# Fitting an antibody around an arginine loop

An arginine sits in a loop near the end of our target, a mannose-6-phosphate isomerase type II C-terminal domain-containing protein from Opitutaceae. The starting antibody Fv surrounds it with residues from both its heavy chain (HC) and light chain (LC). Every structure and binding effect here comes from computer prediction, not from measurement.

Target sequence: MSIHQHPTKVPLAPPAPHVWGELASEHQTAGAVRFVLSDRVVSFPIGELKRWEHIAGNPERLVITAGQEIVTVEGQELSIVRSALDESRLIELRQHERKPATRNGPMVRRIMIESR

Starting Fv: VH: EVQLVESGAEVKKPGASVKVSCKASGYTFTQHNIHWVRQAPGQRLEWMGWINPEVRYTKYSQKFQDRVTITRDTSASTAYMELSSLRSEDTAIYYCARLLPLVLPDGRIDVTNSMAYWGQGTLVTVSS VL: QSALTQPASVSGSPGQSITISCTGTSSDIGDYDFVSWFQQHPGKAPKLMLYDVSERPSGVSSRFSGSKSGNTASLTISGLQAEDEADYYCSSLADGNKIVFGGGTKLTVL

A model of the two together, with the target as the first chain:
């Protein structure tokens, strides 16, 4: 696998950031994942993300085992976030408390981080 | 100039599959979802689904979810829609489209990307 | 998911104003401000006339305006012209980030 993105196919500008977060380019991986909560920002090296579970419901939940902590994400349409995690491409996930107003992505209503 | 160019018309028999391509140019392919919308002769527009090209994530209309697959190739800036188990009522023009404006991280609309763009349409005829 | 409800047809005389309604539910038009309107002439792809209820893309005449109240969005065309004769479709981004189209309205200019 080439470590270079297809040079002639790389977008002329970086992908636009999302209201809910940021992803690495298709052939890149994140070194750490940054969770932006209402009152703090917490990063975990990618190697500390051991497992994640997407739980159906209203709201949906995505539960991530991160080192000695559990990160719980509540919202809607969290499959995009899970897919980004599956590909090791999630750079940042941001909490935003709005009605489902995002057009092309999930609603990330709440991010909680708790010790196990 | 933003363009979406679709593959040519297809004639298929019932039970077959069709795969329509949509080549995008004039913008960064991964920044916008690509939607597929069809229109049978004299009928209304029907939304079939979209793909987020950045992460291959798709969303499908409940009506089509068991028969439609939307994919993309970022190196070719091309989206694809495959419809299986074709029936005569699937005879329609199939459009790819960029339907929604881009929302920047601060919540603003990118005014240079506020337009909708449609492919020219691909006629798929399903006949016995 | 239900289609949005539009009248099958409307008509008006040149110079008049007409309004096309588009009715959905709380899960689409009611809770969100993501209504778009498309004009379609025969044999052509649809053209975006309004997005986000009332916003006009560059190049669209100010004769086209939009509003919503409750679960109903409206497209108003003032100063009706012969070239406005077309099919008009509303759409909404709805719960689950899905798109719902209306059934379409044929506008006739008499």
């Amino acid at each position: 696998m080439s470590i270079h993105q297809h040079p002639t196919k790389v977008p002329l500008a970086p992908p636009a950031p999302h209201v809910w977060g940021e992803l690495a380019s298709e052939h890149q991986t994140a070194g750490a994942v940054r969770f932006v909560l209402s009152d703090r920002v917490v990063s975990f090296p990618i190697g500390e993300l051991k497992r994640w579970e997407h739980i159906a419901g209203n709201p949906e939940r995505l539960v991530i085992t991160a080192g000695q902590e559990i990160v719980t994400v509540e919202g809607q349409e969290l499959s995009i976030v899970r897919s980004a995690l599956d590909e090791s491409r999630l750079i940042e996930l941001r909490q935003h408390e709005r009605k489902p107003a995002t057009r092309n992505g999930p609603m990330v209503r709440r991010i909680m981080i708790e010790s196990r | 100039e933003v363009q979406l160019v679709e593959s040519g018309a297809e004639v298929k028999k019932p039970g077959a599959s069709v795969k329509v391509s949509c080549k995008a140019s004039g913008y960064t392919f991964t920044q916008h979802n690509i939607h597929w919308v069809r229109q049978a002769p004299g009928q209304r527009l029907e939304w079939m689904g979209w793909i987020n090209p950045e992460v291959r994530y798709t969303k499908y209309s409940q009506k089509f979810q068991d028969r439609v697959t939307i994919t993309r190739d970022t190196s070719a800036s091309t989206a694809y829609m495959e419809l299986s188990s074709l029936r005569s009522e699937d005879t329609a023009i199939y459009y790819c489209a960029r339907l929604l404006p881009l929302v920047l991280p601060d919540g603003r609309i990118d005014v240079t990307n506020s337009m909708a763009y449609w492919g020219q349409g691909t006629l798929v005829t399903v006949s016995s | 998911q239900s289609a949005l409800t539009q009248p099958a047809s409307v008509s008006g005389s040149p110079g008049q104003s007409i309004t096309i309604s588009c009715t959905g539910t709380s899960s689409d038009i009611g809770d969100y401000d993501f209504v778009s309107w498309f004009q379609q002439h025969p044999g052509k792809a649809p053209k975006l006339m309004l997005y986000d209820v009332s916003e006009r893309p560059s190049g669209v005449s100010s004769r086209f305006s939009g509003s919503k109240s409750g679960n109903t969005a409206s497209l108003t065309i003032s100063g009706l012209q012969a070239e406005d004769e077309a099919d008009y479709y509303c759409s909404s981004l709805a719960d689950g980030n899905k798109i719902v189209f209306g059934g379409g309205t044929k506008l006739t200019v008499l």

Numbering runs sequentially along each chain, and antibody residues are marked HC or LC. Each mutant is made from, and compared with, the template: the best design so far.

## Around target Arg103

Q: HC Pro101, in CDR-H3, rests against target Arg103. Which way does HC P101G shift predicted affinity?

A: Sharply downward, and the model cannot place the mutant with confidence. Glycine removes the ring and frees the backbone, so proline probably supplies both contact surface and loop shape.

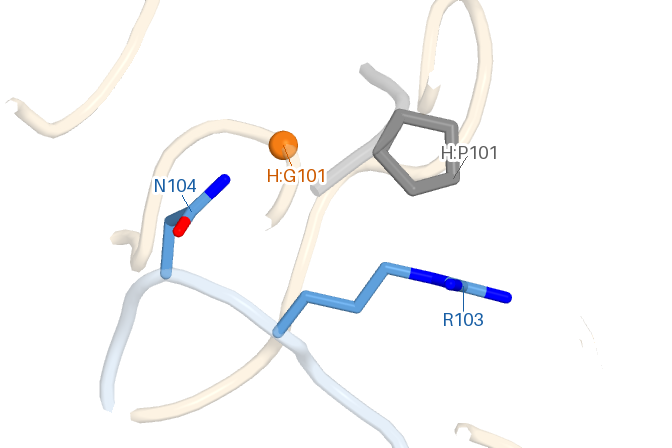
HC P101G, laid onto the template's pose near target Arg103 and Asn104, with the old side chain gray, the new one orange and the target blue. Throughout, dashed lines are the polar contacts of just the one model drawn; the description keeps to bonds found in a majority of the models.

Q: HC Thr28, in CDR-H1, has no steady contact, while LC Asp52, in CDR-L2, forms a salt bridge with target Arg103. What verdict would you give HC T28D + LC D52Q?

A: Unfavourable; predicted binding goes down, and no reliable pose emerges. Losing the charge pair is a plausible cause, but this mutant cannot separate the edits.

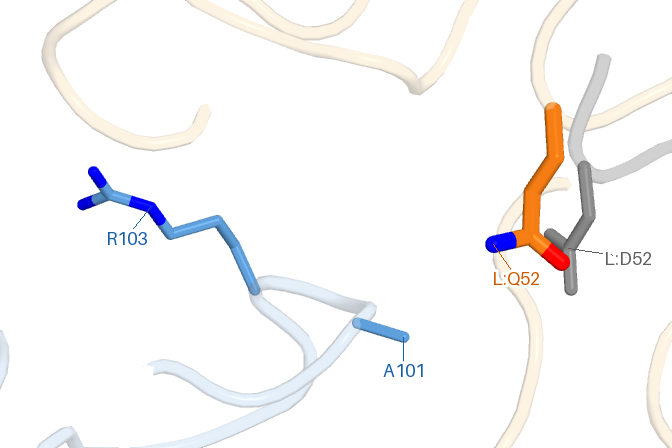
LC D52Q beside target Ala101 and Arg103.

Q: What does LC D52Q alone, replacing that same salt-bridging aspartate, do to the modelled strength of the complex?

A: Weakens it, again leaving the pose uncertain. The LC edit is thus enough to do harm, presumably because a neutral amide cannot balance the arginine's charge.

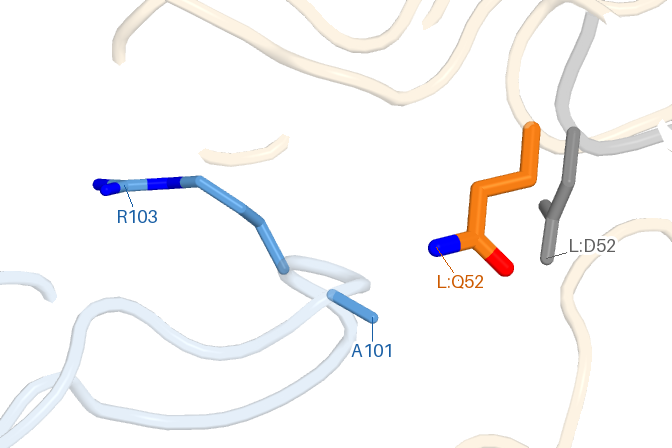
LC D52Q as a single edit, with target Ala101 and Arg103.

## CDR-H2 and the target helix

Q: HC Tyr57 lies against Ser79 and Ile80 of a target helix. Is binding gained or reduced with HC Y57W?

A: Reduced, by prediction. With no trustworthy pose there are no new contacts to inspect, though the larger indole may fit poorly where tyrosine sits.

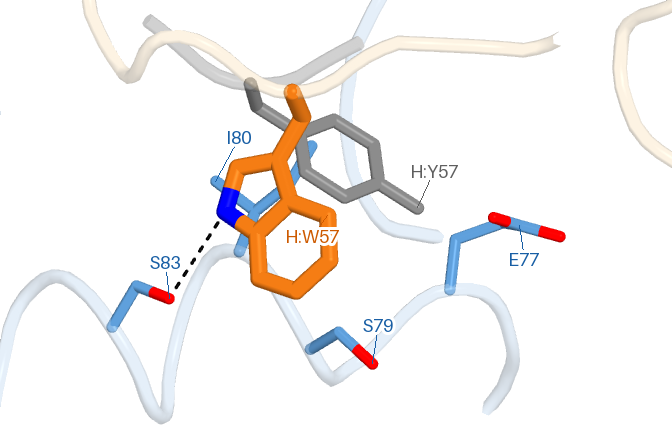
HC Y57W with target Glu77, Ser79, Ile80 and Ser83.

## The LC side of Arg103

Q: Return to LC Asp52 and its salt bridge with target Arg103. In which direction does LC D52N move affinity?

A: Downward; affinity likely drops, and the model settles on no convincing pose. Asparagine keeps aspartate's size, so together with the glutamine result this points to charge as the essential feature.

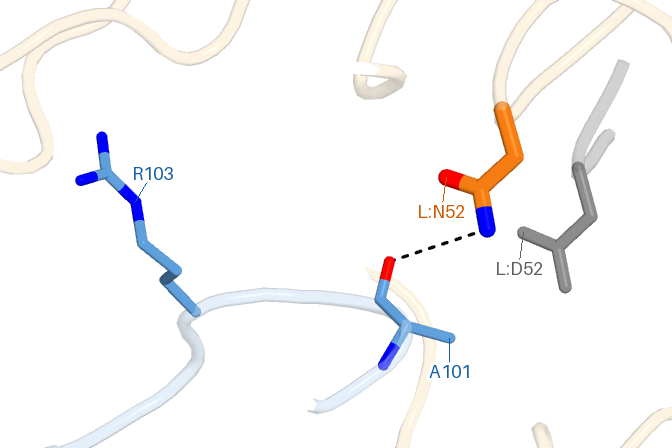
LC D52N beside target Ala101 and Arg103.

Q: LC Leu93, in CDR-L3, also leans on target Arg103. How would you judge LC L93R?

A: Favourable; predicted binding goes up, and this mutant becomes the template. The pose shifts, and LC Arg93 forms a salt bridge with target Glu77 and a hydrogen bond to the backbone of target Arg103. HC Lys59 loses its own bridge to that glutamate, while HC Gln31 and HC Asn33 gain backbone hydrogen bonds with target Asn104. The benefit may come from the rearrangement as much as from the new charge pair.

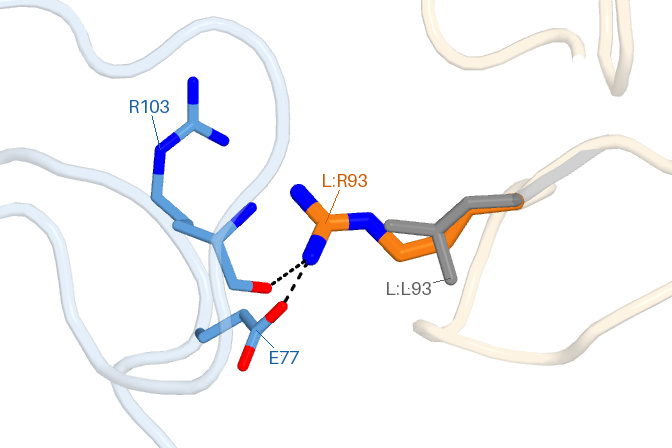
LC L93R with target Glu77 and Arg103, the old binder laid onto the new pose.

## The heavy-chain loops

Q: HC Leu100, in CDR-H3, contacts target Arg103, and LC Arg93 holds target Glu77 and the Arg103 backbone. What does HC L100F + LC R93L do to the complex?

A: Strengthens it greatly in the model, and both edits carry forward. HC Phe100 and the restored LC Leu93 lie against target Arg103. HC Lys59 regains its salt bridge, and HC Asn52 and HC Pro101 gain hydrogen bonds with target Asn104, although HC Gln31 and HC Asn33 lose bonds to it.

This template differs from the start only by HC L100F, so that edit accounts for the advance over the start. A flat aromatic ring probably suits the arginine better than leucine does. Whether LC Arg93 would help alongside it is untested.

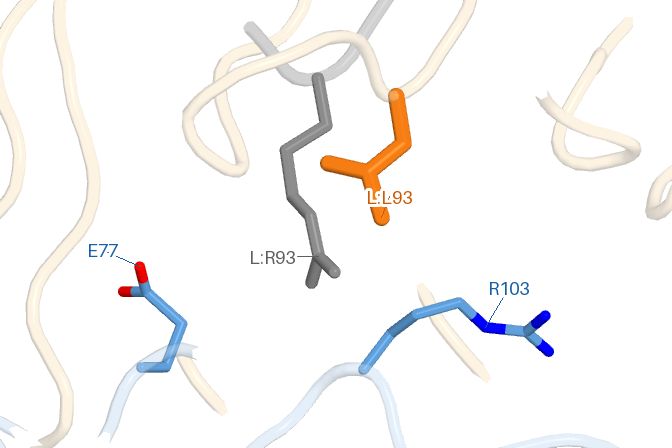
LC R93L with target Glu77 and Arg103.

Q: HC Thr28 now just grazes target Pro14. Is binding gained or reduced with HC T28W?

A: Gained, the model predicts, and the template takes on this edit. HC Trp28 spreads across target Leu12, Ala13, Pro14 and Pro15 and hydrogen-bonds to the Ala13 backbone. This nonpolar stretch seems to offer a surface that threonine is too small to cover.

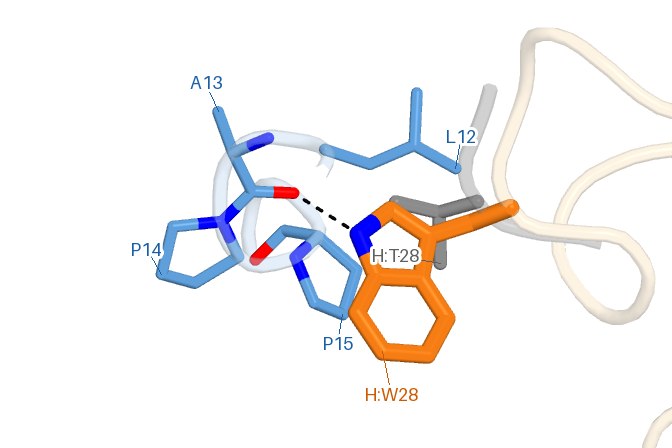
HC T28W with target Leu12, Ala13, Pro14 and Pro15.

Q: HC Phe100 sits against target Arg103 and makes a backbone hydrogen bond with target Asn104. Which way does HC F100R shift affinity?

A: Steeply downward, by prediction. HC Arg100 still touches target Arg103, bonds to its backbone and forms a salt bridge with target Glu77. However, HC Asn33 loses contact with target Asn104, and HC Trp50 with target Glu77. The new bridge apparently cannot pay for the lost ring and a positive charge in this spot.

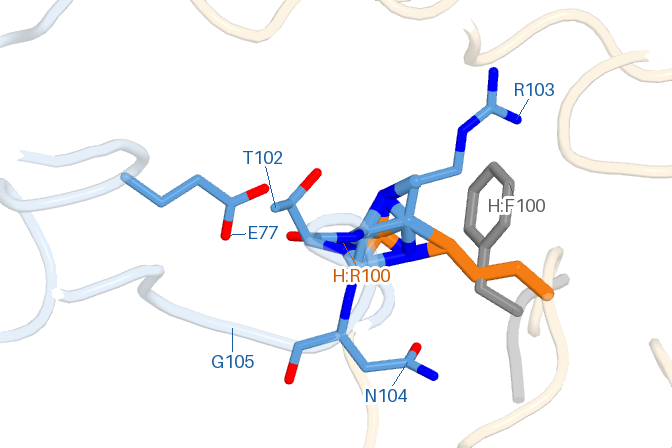
HC F100R with target Glu77, Thr102, Arg103, Asn104 and Gly105.

Q: HC Trp28 covers target Leu12 to Pro15, and HC His32, also in CDR-H1, touches target Asn104. What is your verdict on HC W28T + HC H32V?

A: Unfavourable; computed binding goes down. HC Thr28 reaches only target Pro15, while HC Val32 still meets target Asn104. Giving up the tryptophan probably contributes, given its earlier effect, but the valine's own role is unresolved.

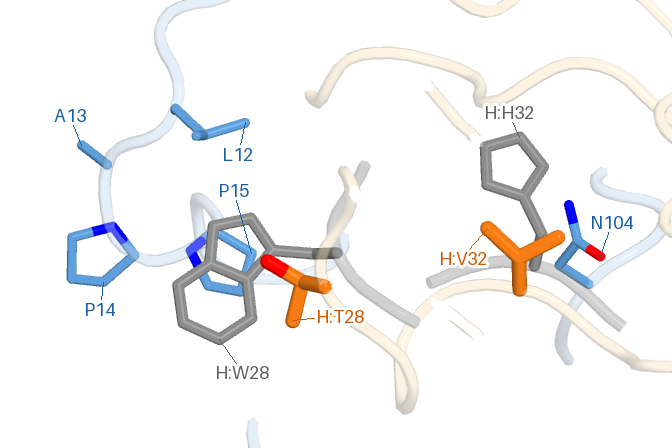
HC W28T + HC H32V with target Leu12 to Pro15 and Asn104.

## Between target Glu26, the helix and Asn104

Q: HC Tyr57 now contacts target Glu77 as well as Ser79 and Ile80. What does HC Y57F do to the strength of the complex?

A: Weakens it in the prediction. The ring keeps target Ser79 and Ile80 but loses Glu77, and HC Asn52 loses its bond to the target Asn104 backbone. New links from LC Asp33 to target Lys99 and LC Asn97 to target Thr102 do not compensate. Since tryptophan also fares worse, both tyrosine's size and its hydroxyl seem to matter.

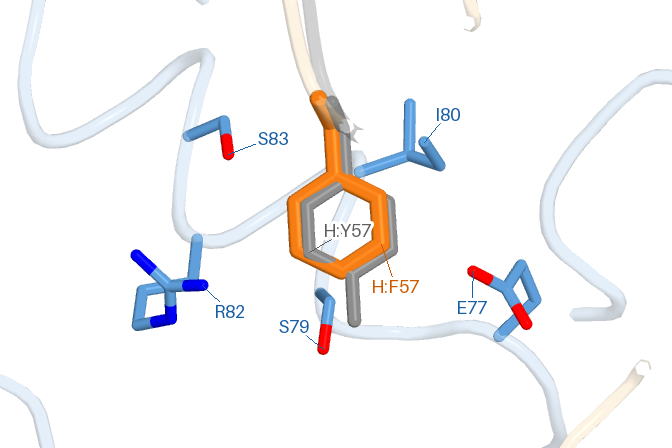
HC Y57F with target Glu77, Ser79, Ile80, Arg82 and Ser83.

Q: HC Arg56, in CDR-H2, forms a salt bridge with target Glu26. HC Val103, in CDR-H3, nestles against target Val19, Pro100 and Thr102. Is binding gained or reduced with HC R56K + HC V103K?

A: Greatly reduced, according to the model. HC Lys56 finds no lasting partner, HC Lys103 only brushes target Val19, Ala101 and Thr102, and the HC Lys59 salt bridge disappears. Lysine may lack arginine's reach at one site and be too polar at the other; neither edit can be blamed individually.

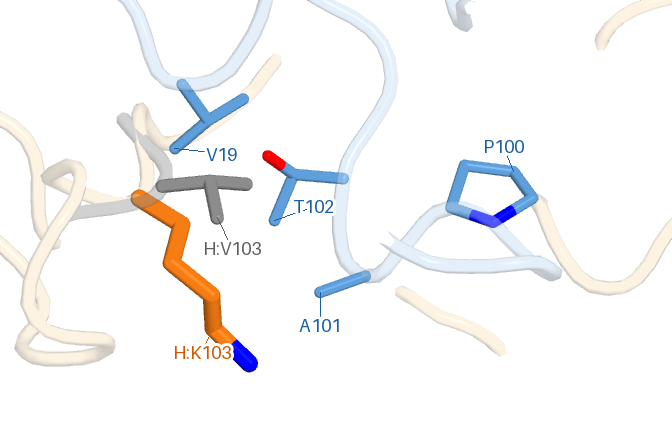
HC V103K with target Val19, Pro100, Ala101 and Thr102.

## Facing target Arg103 and Asn104

Q: HC Asn33, in CDR-H1, hydrogen-bonds to the backbone of target Arg103 and also touches and bonds with target Asn104. In which direction does HC N33E move affinity?

A: Downward; affinity likely drops a long way. HC Glu33 forms a salt bridge with target Arg103, but the asparagine's hydrogen bonds vanish, as do those from HC Asn52 and HC Phe100 to target Asn104. That network appears to be worth more than an extra charge pair.

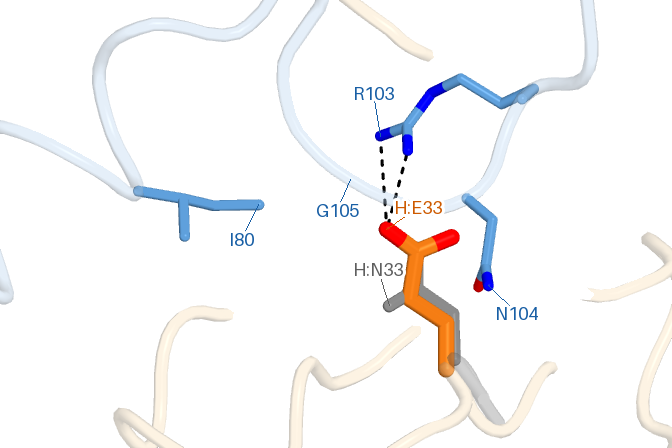
HC N33E with target Ile80, Arg103, Asn104 and Gly105.

Q: LC Leu93 rests on target Arg103. What verdict would you give LC L93I?

A: Unfavourable; predicted binding goes down. Isoleucine touches the same arginine, so the contacts do not explain the loss.

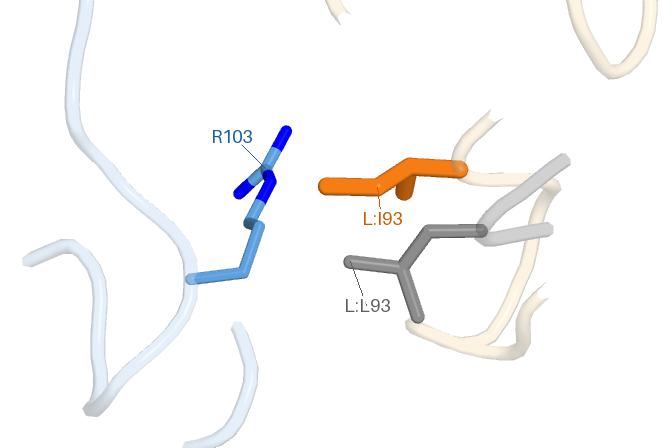
LC L93I beside target Arg103.

## What the target wants

The best design is the starting Fv with HC T28W + HC L100F. It is predicted to bind far better than the start, with a confidently modelled interface.

Final Fv: VH: EVQLVESGAEVKKPGASVKVSCKASGYWFTQHNIHWVRQAPGQRLEWMGWINPEVRYTKYSQKFQDRVTITRDTSASTAYMELSSLRSEDTAIYYCARLFPLVLPDGRIDVTNSMAYWGQGTLVTVSS VL: QSALTQPASVSGSPGQSITISCTGTSSDIGDYDFVSWFQQHPGKAPKLMLYDVSERPSGVSSRFSGSKSGNTASLTISGLQAEDEADYYCSSLADGNKIVFGGGTKLTVL

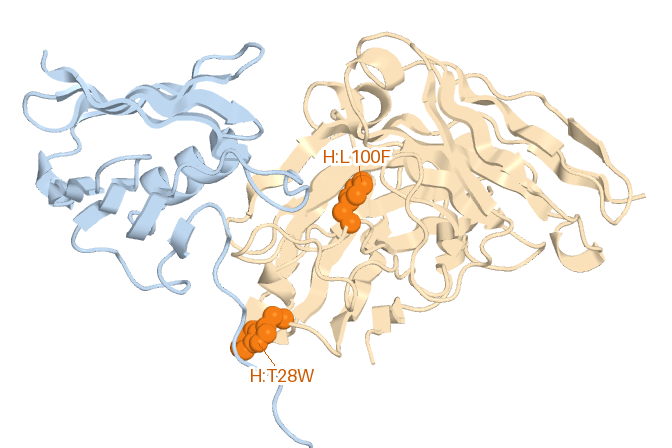
The whole final complex, with the target pale blue, the binder pale orange and side chains that differ from the start as orange spheres.

Around target Arg103, the predictions favor an aromatic ring at HC 100, proline at HC 101 and a negative charge at LC 52. At LC 93, leucine beats isoleucine, while arginine helps in the HC Leu100 background. The target Arg103–Asn104 loop seems to want neutral hydrogen-bonding partners such as HC Asn33.

Farther out, they favor tryptophan at HC 28 over target Leu12 to Pro15, and tyrosine at HC 57 against the helix. The best model also keeps HC Arg56 paired with target Glu26, HC Lys59 with target Glu77, and HC Val103 against target Val19 and Pro100.

They argue against neutralizing LC Asp52, putting glycine at HC 101, or swapping HC Tyr57 for another aromatic. They also warn against glutamate at HC 33 and arginine at HC 100, where a new salt bridge comes at the cost of contacts with target Asn104.